# Fitting a minibinder to the edge of HypA

The surface this binder covers is an exposed β-strand, the helix beside it and the loop that follows the strand. It belongs to HypA, a nickel metallochaperone for hydrogenase maturation, from Eggerthellaceae.

Target sequence: MHEMALVHQVVDTVLEQVRGTDVAEVTAVHLTIGVGRDVIEDYMSGLFSFVARGTAAEHAQLVIRRVPYTVRCNQCGEIFPINVRDSSTWVCPQCEAVKDYRLFSGMEFMIDSISVSRRPVTLSA

Starting 70-residue minibinder: DAEEIEEILRILLRPLIDSNGRITDDYSYEVEEKSHDNMRTYTLTATYTDANGEKKEATVEVWRFLKLPQ

In silico complex, binder last:
Amino acid sequence: MHEMALVHQVVDTVLEQVRGTDVAEVTAVHLTIGVGRDVIEDYMSGLFSFVARGTAAEHAQLVIRRVPYTVRCNQCGEIFPINVRDSSTWVCPQCEAVKDYRLFSGMEFMIDSISVSRRPVTLSA
Amino acid sequence: DAEEIEEILRILLRPLIDSNGRITDDYSYEVEEKSHDNMRTYTLTATYTDANGEKKEATVEVWRFLKLPQ
């Protein structure tokens, strides 16, 4: 299952970021995933909890933002959305160039941010 | 913006300072922003009195990555 391999990479990356720090808990992980990445979002949180069990990230909330396919026109530089299943969208709205563009977004898999807490400490008098 | 991040940090603080269903009302905090090579951190440090009467310091952070990890 390719979601498992991606989740393992996310957990490993998060734990490496907090390694050697006094972080007690990772409370949230924010991901950006392009719609061209073939992942089932509903599976991601359960897999994350399973892989992160026994780590500082075990109880972290996984927050996913999906990013649509967009392209940059090679002729005029216009950035516009496409639907890969609808050929009427493969035309630049600015200059009418047909299928003459390169990918701008839609294949991302990135960790945007994490939220962390440290163990509360008693203040000395 | 800075106000949005501060509100997020205050939300993250609540479960850390509240205990046994009791809400901690008397606390103070400061927020600090720091830039690093590959990220920006926003740190809220709060001082409060816990359910046992002990003075405590709690810390929550948001780490925003400027250079995305693979």

The binder's third strand pairs with the target's strand through backbone hydrogen bonds, while its first helix and final loop add contacts. All structures and binding outcomes here are computed predictions, and none has been measured. Each trial makes one mutation in the best design so far.

## E57D

Binder E57, in the third strand, makes a backbone hydrogen bond with target V121 and rests against L123. Is the E57D variant predicted to bind more strongly?

No, it is predicted to bind far more weakly. The binder cannot be placed reliably, leaving no contacts to interpret. The charge is unchanged, so the shorter side chain may be responsible.

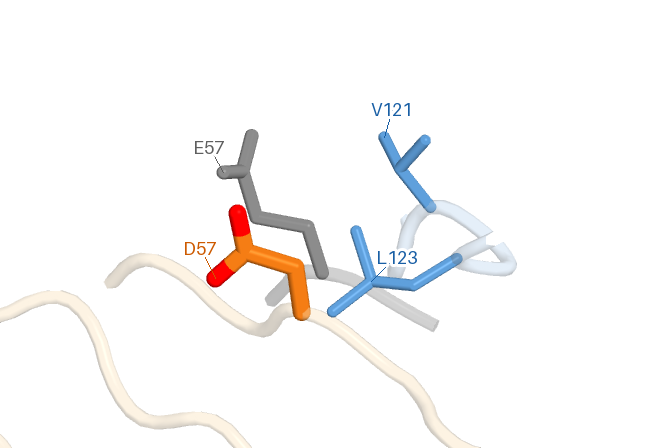
E57D beside target V121 and L123, with the old side chain gray, the new one orange and target residues blue. Only one of the repeated predictions is pictured each time, with dashes for its possible hydrogen bonds; the text follows the consensus of the predictions, so the two can differ.

## L68F

Binder L68, in the final loop, touches target M110. Say we introduce L68F: gain, loss or no real change?

A large predicted loss. Phenylalanine reaches target F109 as well as M110, but binder L16 loses target P120. Accommodating the ring may disturb the interface elsewhere.

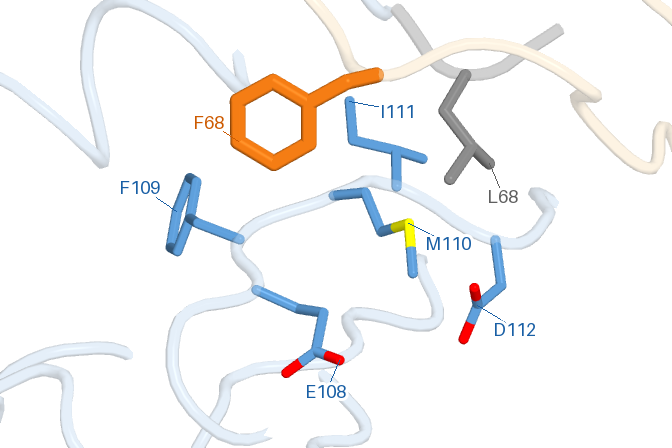
L68F near target F109, M110 and I111.

## E57N

Binder E57 lies along target V121 and L123. Would you expect E57N, a shorter, neutral replacement, to help engagement?

No, it is expected to hinder it. Asparagine keeps both the backbone bond and the packing, so the contacts do not explain the loss. Like aspartate, it is one carbon shorter than glutamate.

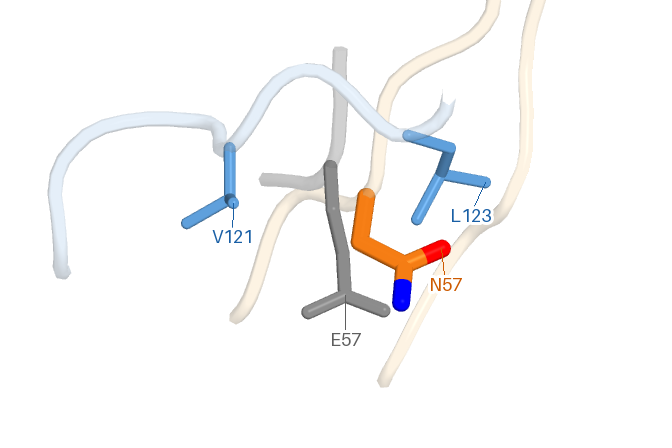
E57N beside target V121 and L123.

## P69Q

Binder P69, in the final loop, sits against target T13 and I111. After P69Q, is binding more or less avid?

Apparently neither; predicted binding is about the same, and proline stays. Glutamine touches target M110, while binder L68 leaves M110 for T13, Q17 and a backbone bond with I111. The loop seems to trade contacts of similar worth.

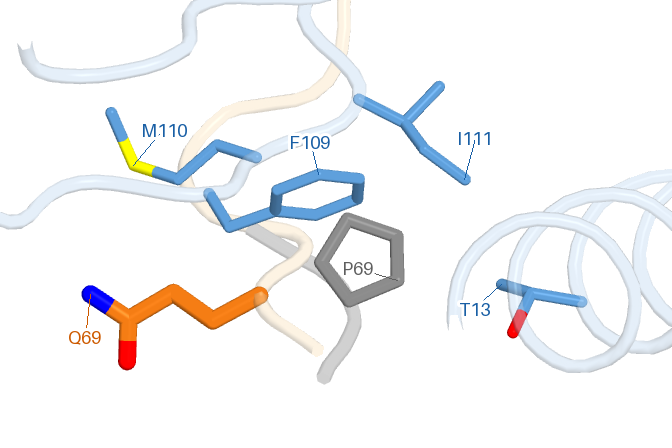
P69Q among target T13, M110 and I111.

## K55L

Binder K55, in the third strand, touches target L123 and bonds to its backbone. True or false: K55L changes how well the binder is predicted to bind.

False; modelled binding is comparable, and lysine stays. Leucine preserves both interactions, suggesting that the positive charge contributes little.

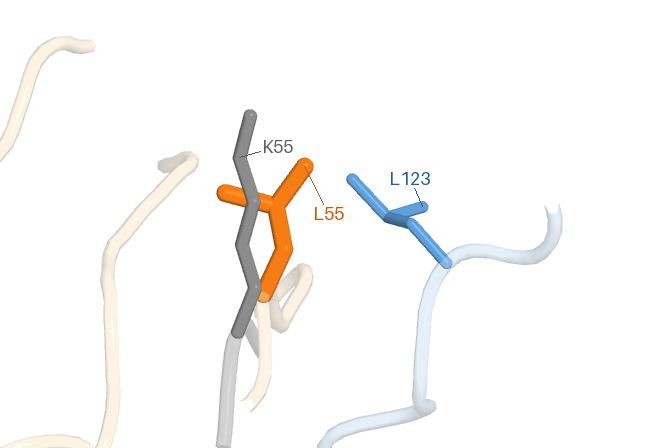
K55L beside target L123.

## E57Q

E57Q removes the charge but preserves the length of binder E57, next to target V121 and L123. Is this variant expected to keep, gain or lose binding?

It is expected to keep it, and the design stays as it is. Glutamine makes the same contacts. Since both shorter replacements fare worse, length appears to matter more than charge here.

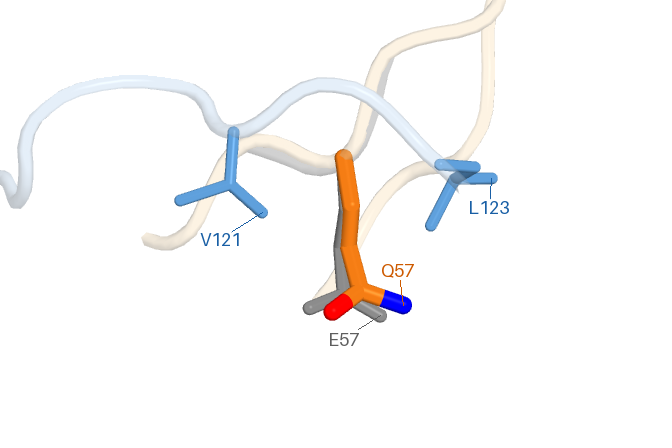
E57Q beside target V121 and L123.

## W63Y

Binder W63, in the third strand, nestles among target Q17, V18, V23, I114 and V116, bonding to the I114 backbone. Is W63Y predicted to strengthen binding?

No, predicted binding is much weaker. Tyrosine loses V18 and V23 while keeping the rest, and binder M39 gains target Q17. The smaller, more polar ring probably underfills this largely hydrophobic hollow between helix and strand.

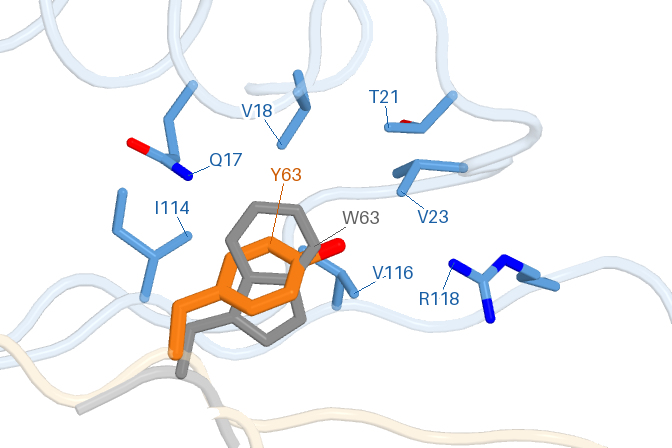
W63Y among target Q17, V18, V23, I114 and V116.

## L12M

Binder L12, in the first helix, leans on S115 in the target's strand. Say we introduce L12M: gain, loss or no real change?

A predicted gain, and L12M is carried forward. Methionine still touches S115, while binder L68 and P69 lose target M110 and T13, respectively. The contacts offer no clear explanation, though a flexible, unbranched side chain may fit the strand more comfortably.

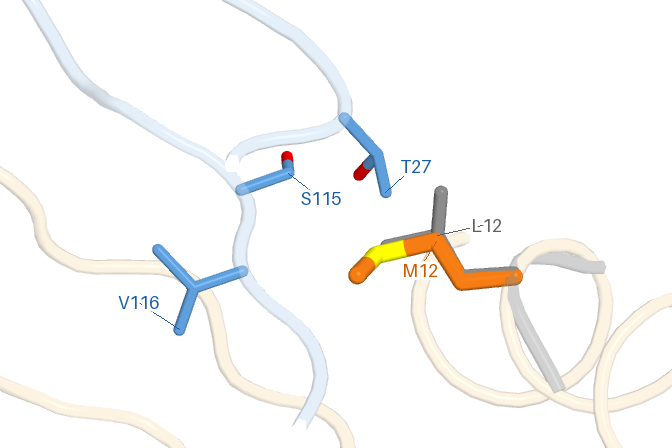
L12M near target T27, S115 and V116.

## E61R

Binder E61, in the third strand, touches target V116, bonds to its backbone and forms a salt bridge with R118. Would you expect E61R to help the L12M design engage?

No, it is expected to hinder engagement severely. No dependable arrangement of the complex emerges. Arginine plausibly replaces attraction to R118 with repulsion.

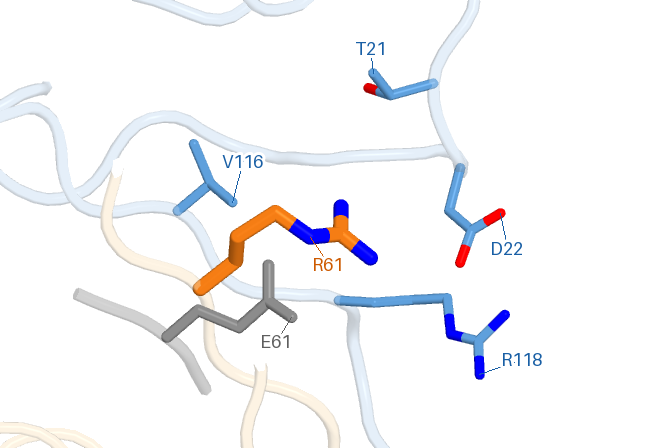
E61R near target T21, D22, V116 and R118.

## E61D

E61D shortens binder E61, the partner of target V116 and R118, while retaining its charge. Is binding then more or less avid?

Far less avid, according to the prediction, and the binder's placement is again uncertain. Negative charge alone seems insufficient: the salt bridge may need glutamate's reach.

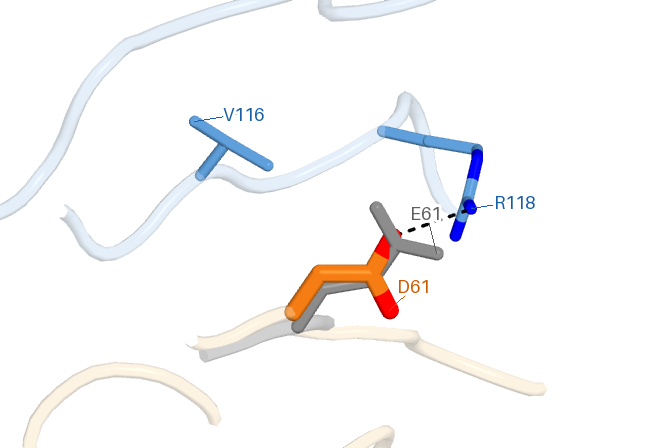
E61D beside target V116 and R118.

## L16Y

Binder L16, in the first helix, meets target P120 in the starting complex. True or false: adding L16Y to the L12M design changes its predicted binding.

True; it is predicted to bind much less well. Tyrosine also meets P120, and binder T47 gains target L123, so these contacts leave the decline unexplained. The ring may be too bulky here.

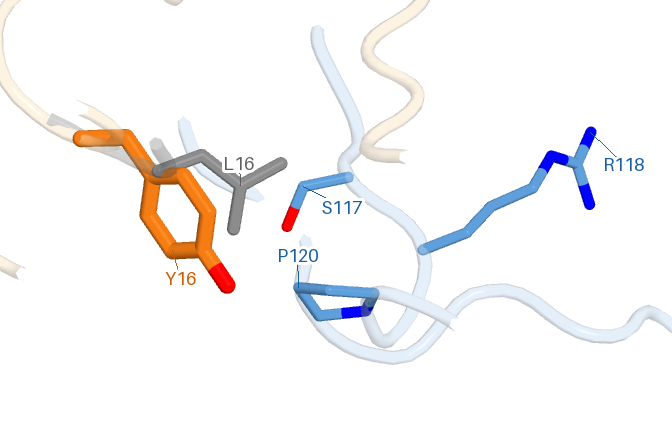
L16Y near target S117, R118 and P120.

## P69L

In the best design so far, binder loop residue P69 has no persistent target contact. Is P69L expected to keep, gain or lose binding?

It is expected to lose a great deal. Leucine reaches target Q9, T13, F109 and I111, but the binder shifts: its M12 leaves target S115, and its K55 loses both interactions with target L123. The new hydrophobic packing may pull the binder out of alignment.

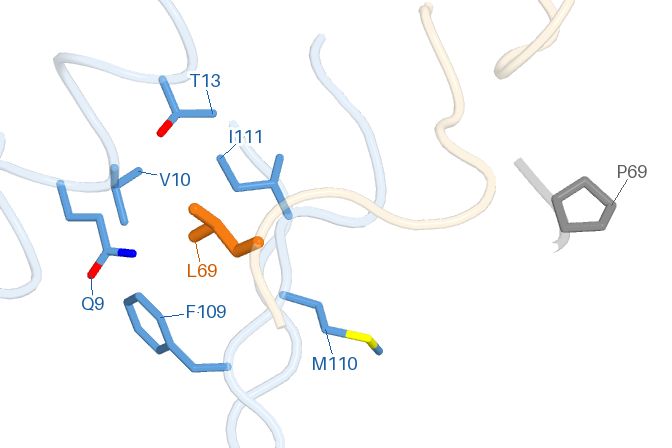
P69L near target Q9, T13, F109 and I111, with the old binder laid onto the new pose.

## Y48S

Binder Y48, in the second strand, only grazes target P120. Is the Y48S variant predicted to bind more strongly?

No, modelled binding is far weaker. Serine makes no lasting target contact, the binder moves, and its K55 and K56 detach from target L123 and T122. Tyrosine may support the binder's own fold, positioning the neighbouring strand.

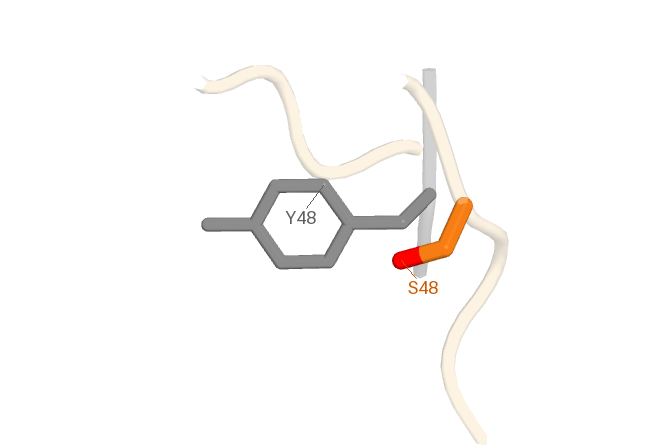
Y48S, with the old binder laid onto the new pose and no target residue close enough to draw.

## F65M

Binder F65, in the third strand, touches target Q17 and I111 through I114, bonding to the D112 backbone. Say we introduce F65M: gain, loss or no real change?

A large computed loss. Methionine retains I111, D112 and the backbone bond but gives up Q17, S113 and I114. A broad ring probably bridges the target's helix and strand better than a slender chain.

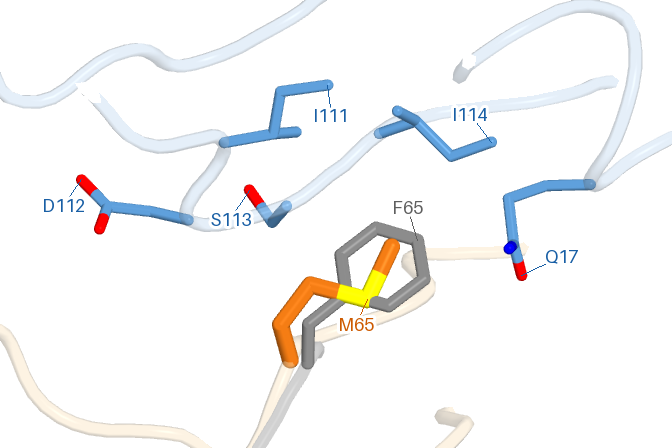
F65M among target Q17, I111, D112, S113 and I114.

## K56M

Binder K56, in the third strand, rests against T122 in the target's loop. Would you expect K56M to help engagement?

Yes, it is predicted to help, and K56M joins L12M. Methionine covers target P120, V121 and T122, although binder K55 stops packing against L123. An uncharged side chain likely suits this mostly nonpolar stretch.

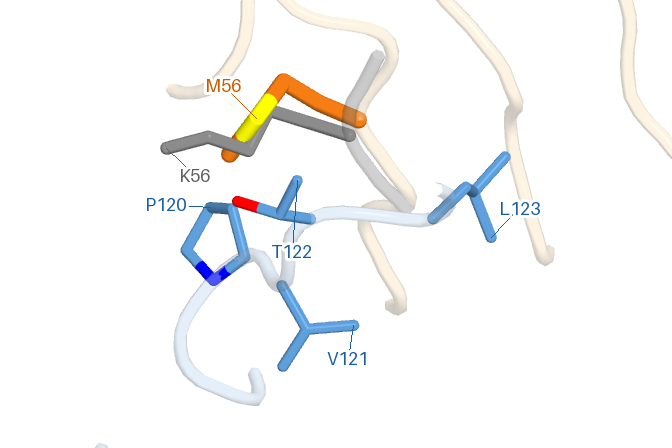
K56M beside target P120, V121, T122 and L123.

## L16Y with L12M and K56M

In the best design so far, binder helix residue L16 just brushes target S117. After L16Y in this setting, is binding more or less avid?

Much less avid, the prediction says, so leucine stays. Tyrosine hydrogen-bonds to S117 and touches P120, yet fares poorly again. The cost of accommodating its ring may outweigh those contacts.

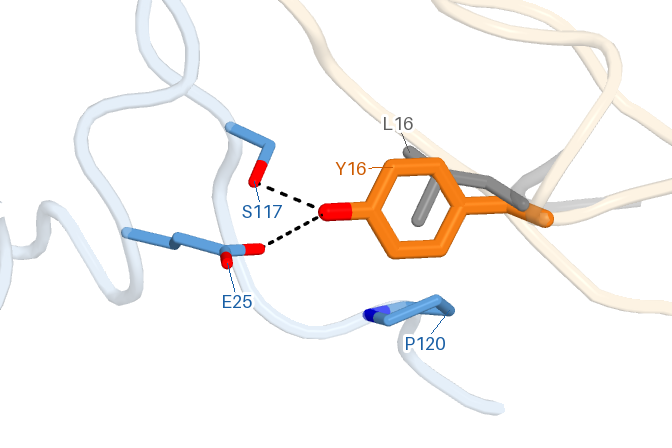
L16Y near target E25, S117 and P120.

## The resulting design

The overall best carries L12M and K56M. It is predicted to bind far better than the starting design, with a confidently modelled interface.

Final sequence: DAEEIEEILRIMLRPLIDSNGRITDDYSYEVEEKSHDNMRTYTLTATYTDANGEKMEATVEVWRFLKLPQ

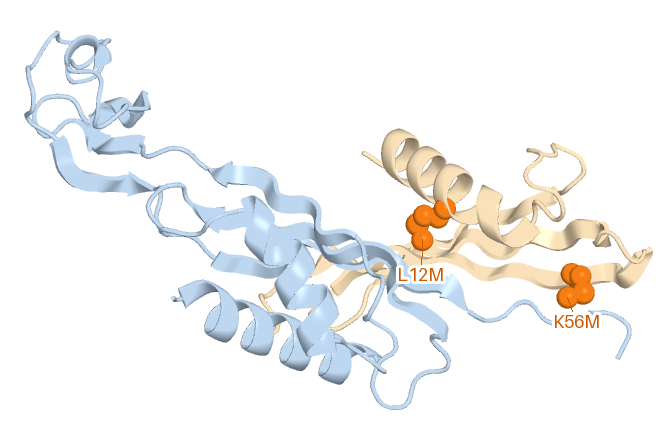
The final complex, with the target pale blue, the binder pale orange and the L12M and K56M side chains as orange spheres.

## What HypA wants from a binder

The predictions favor a binder strand, positions 55 to 65, paired with the target's backbone from L123 back to D112. It needs large aromatics, W63 and F65, between the target's helix and strand, and a full-length glutamate at 61 facing target R118. Along the target's loop, binder position 56 favors methionine over lysine, 57 accepts glutamate or glutamine, and 55 tolerates lysine or leucine. In the binder's helix, methionine is favored at 12, against target S115.

The predictions argue against shortening binder residues 57 or 61, reversing the charge at 61, or shrinking the aromatics, including Y48 despite its slight contact. They also disfavor tyrosine at 16, phenylalanine at 68 and leucine at 69, each of which can add local contacts while weakening predicted binding overall.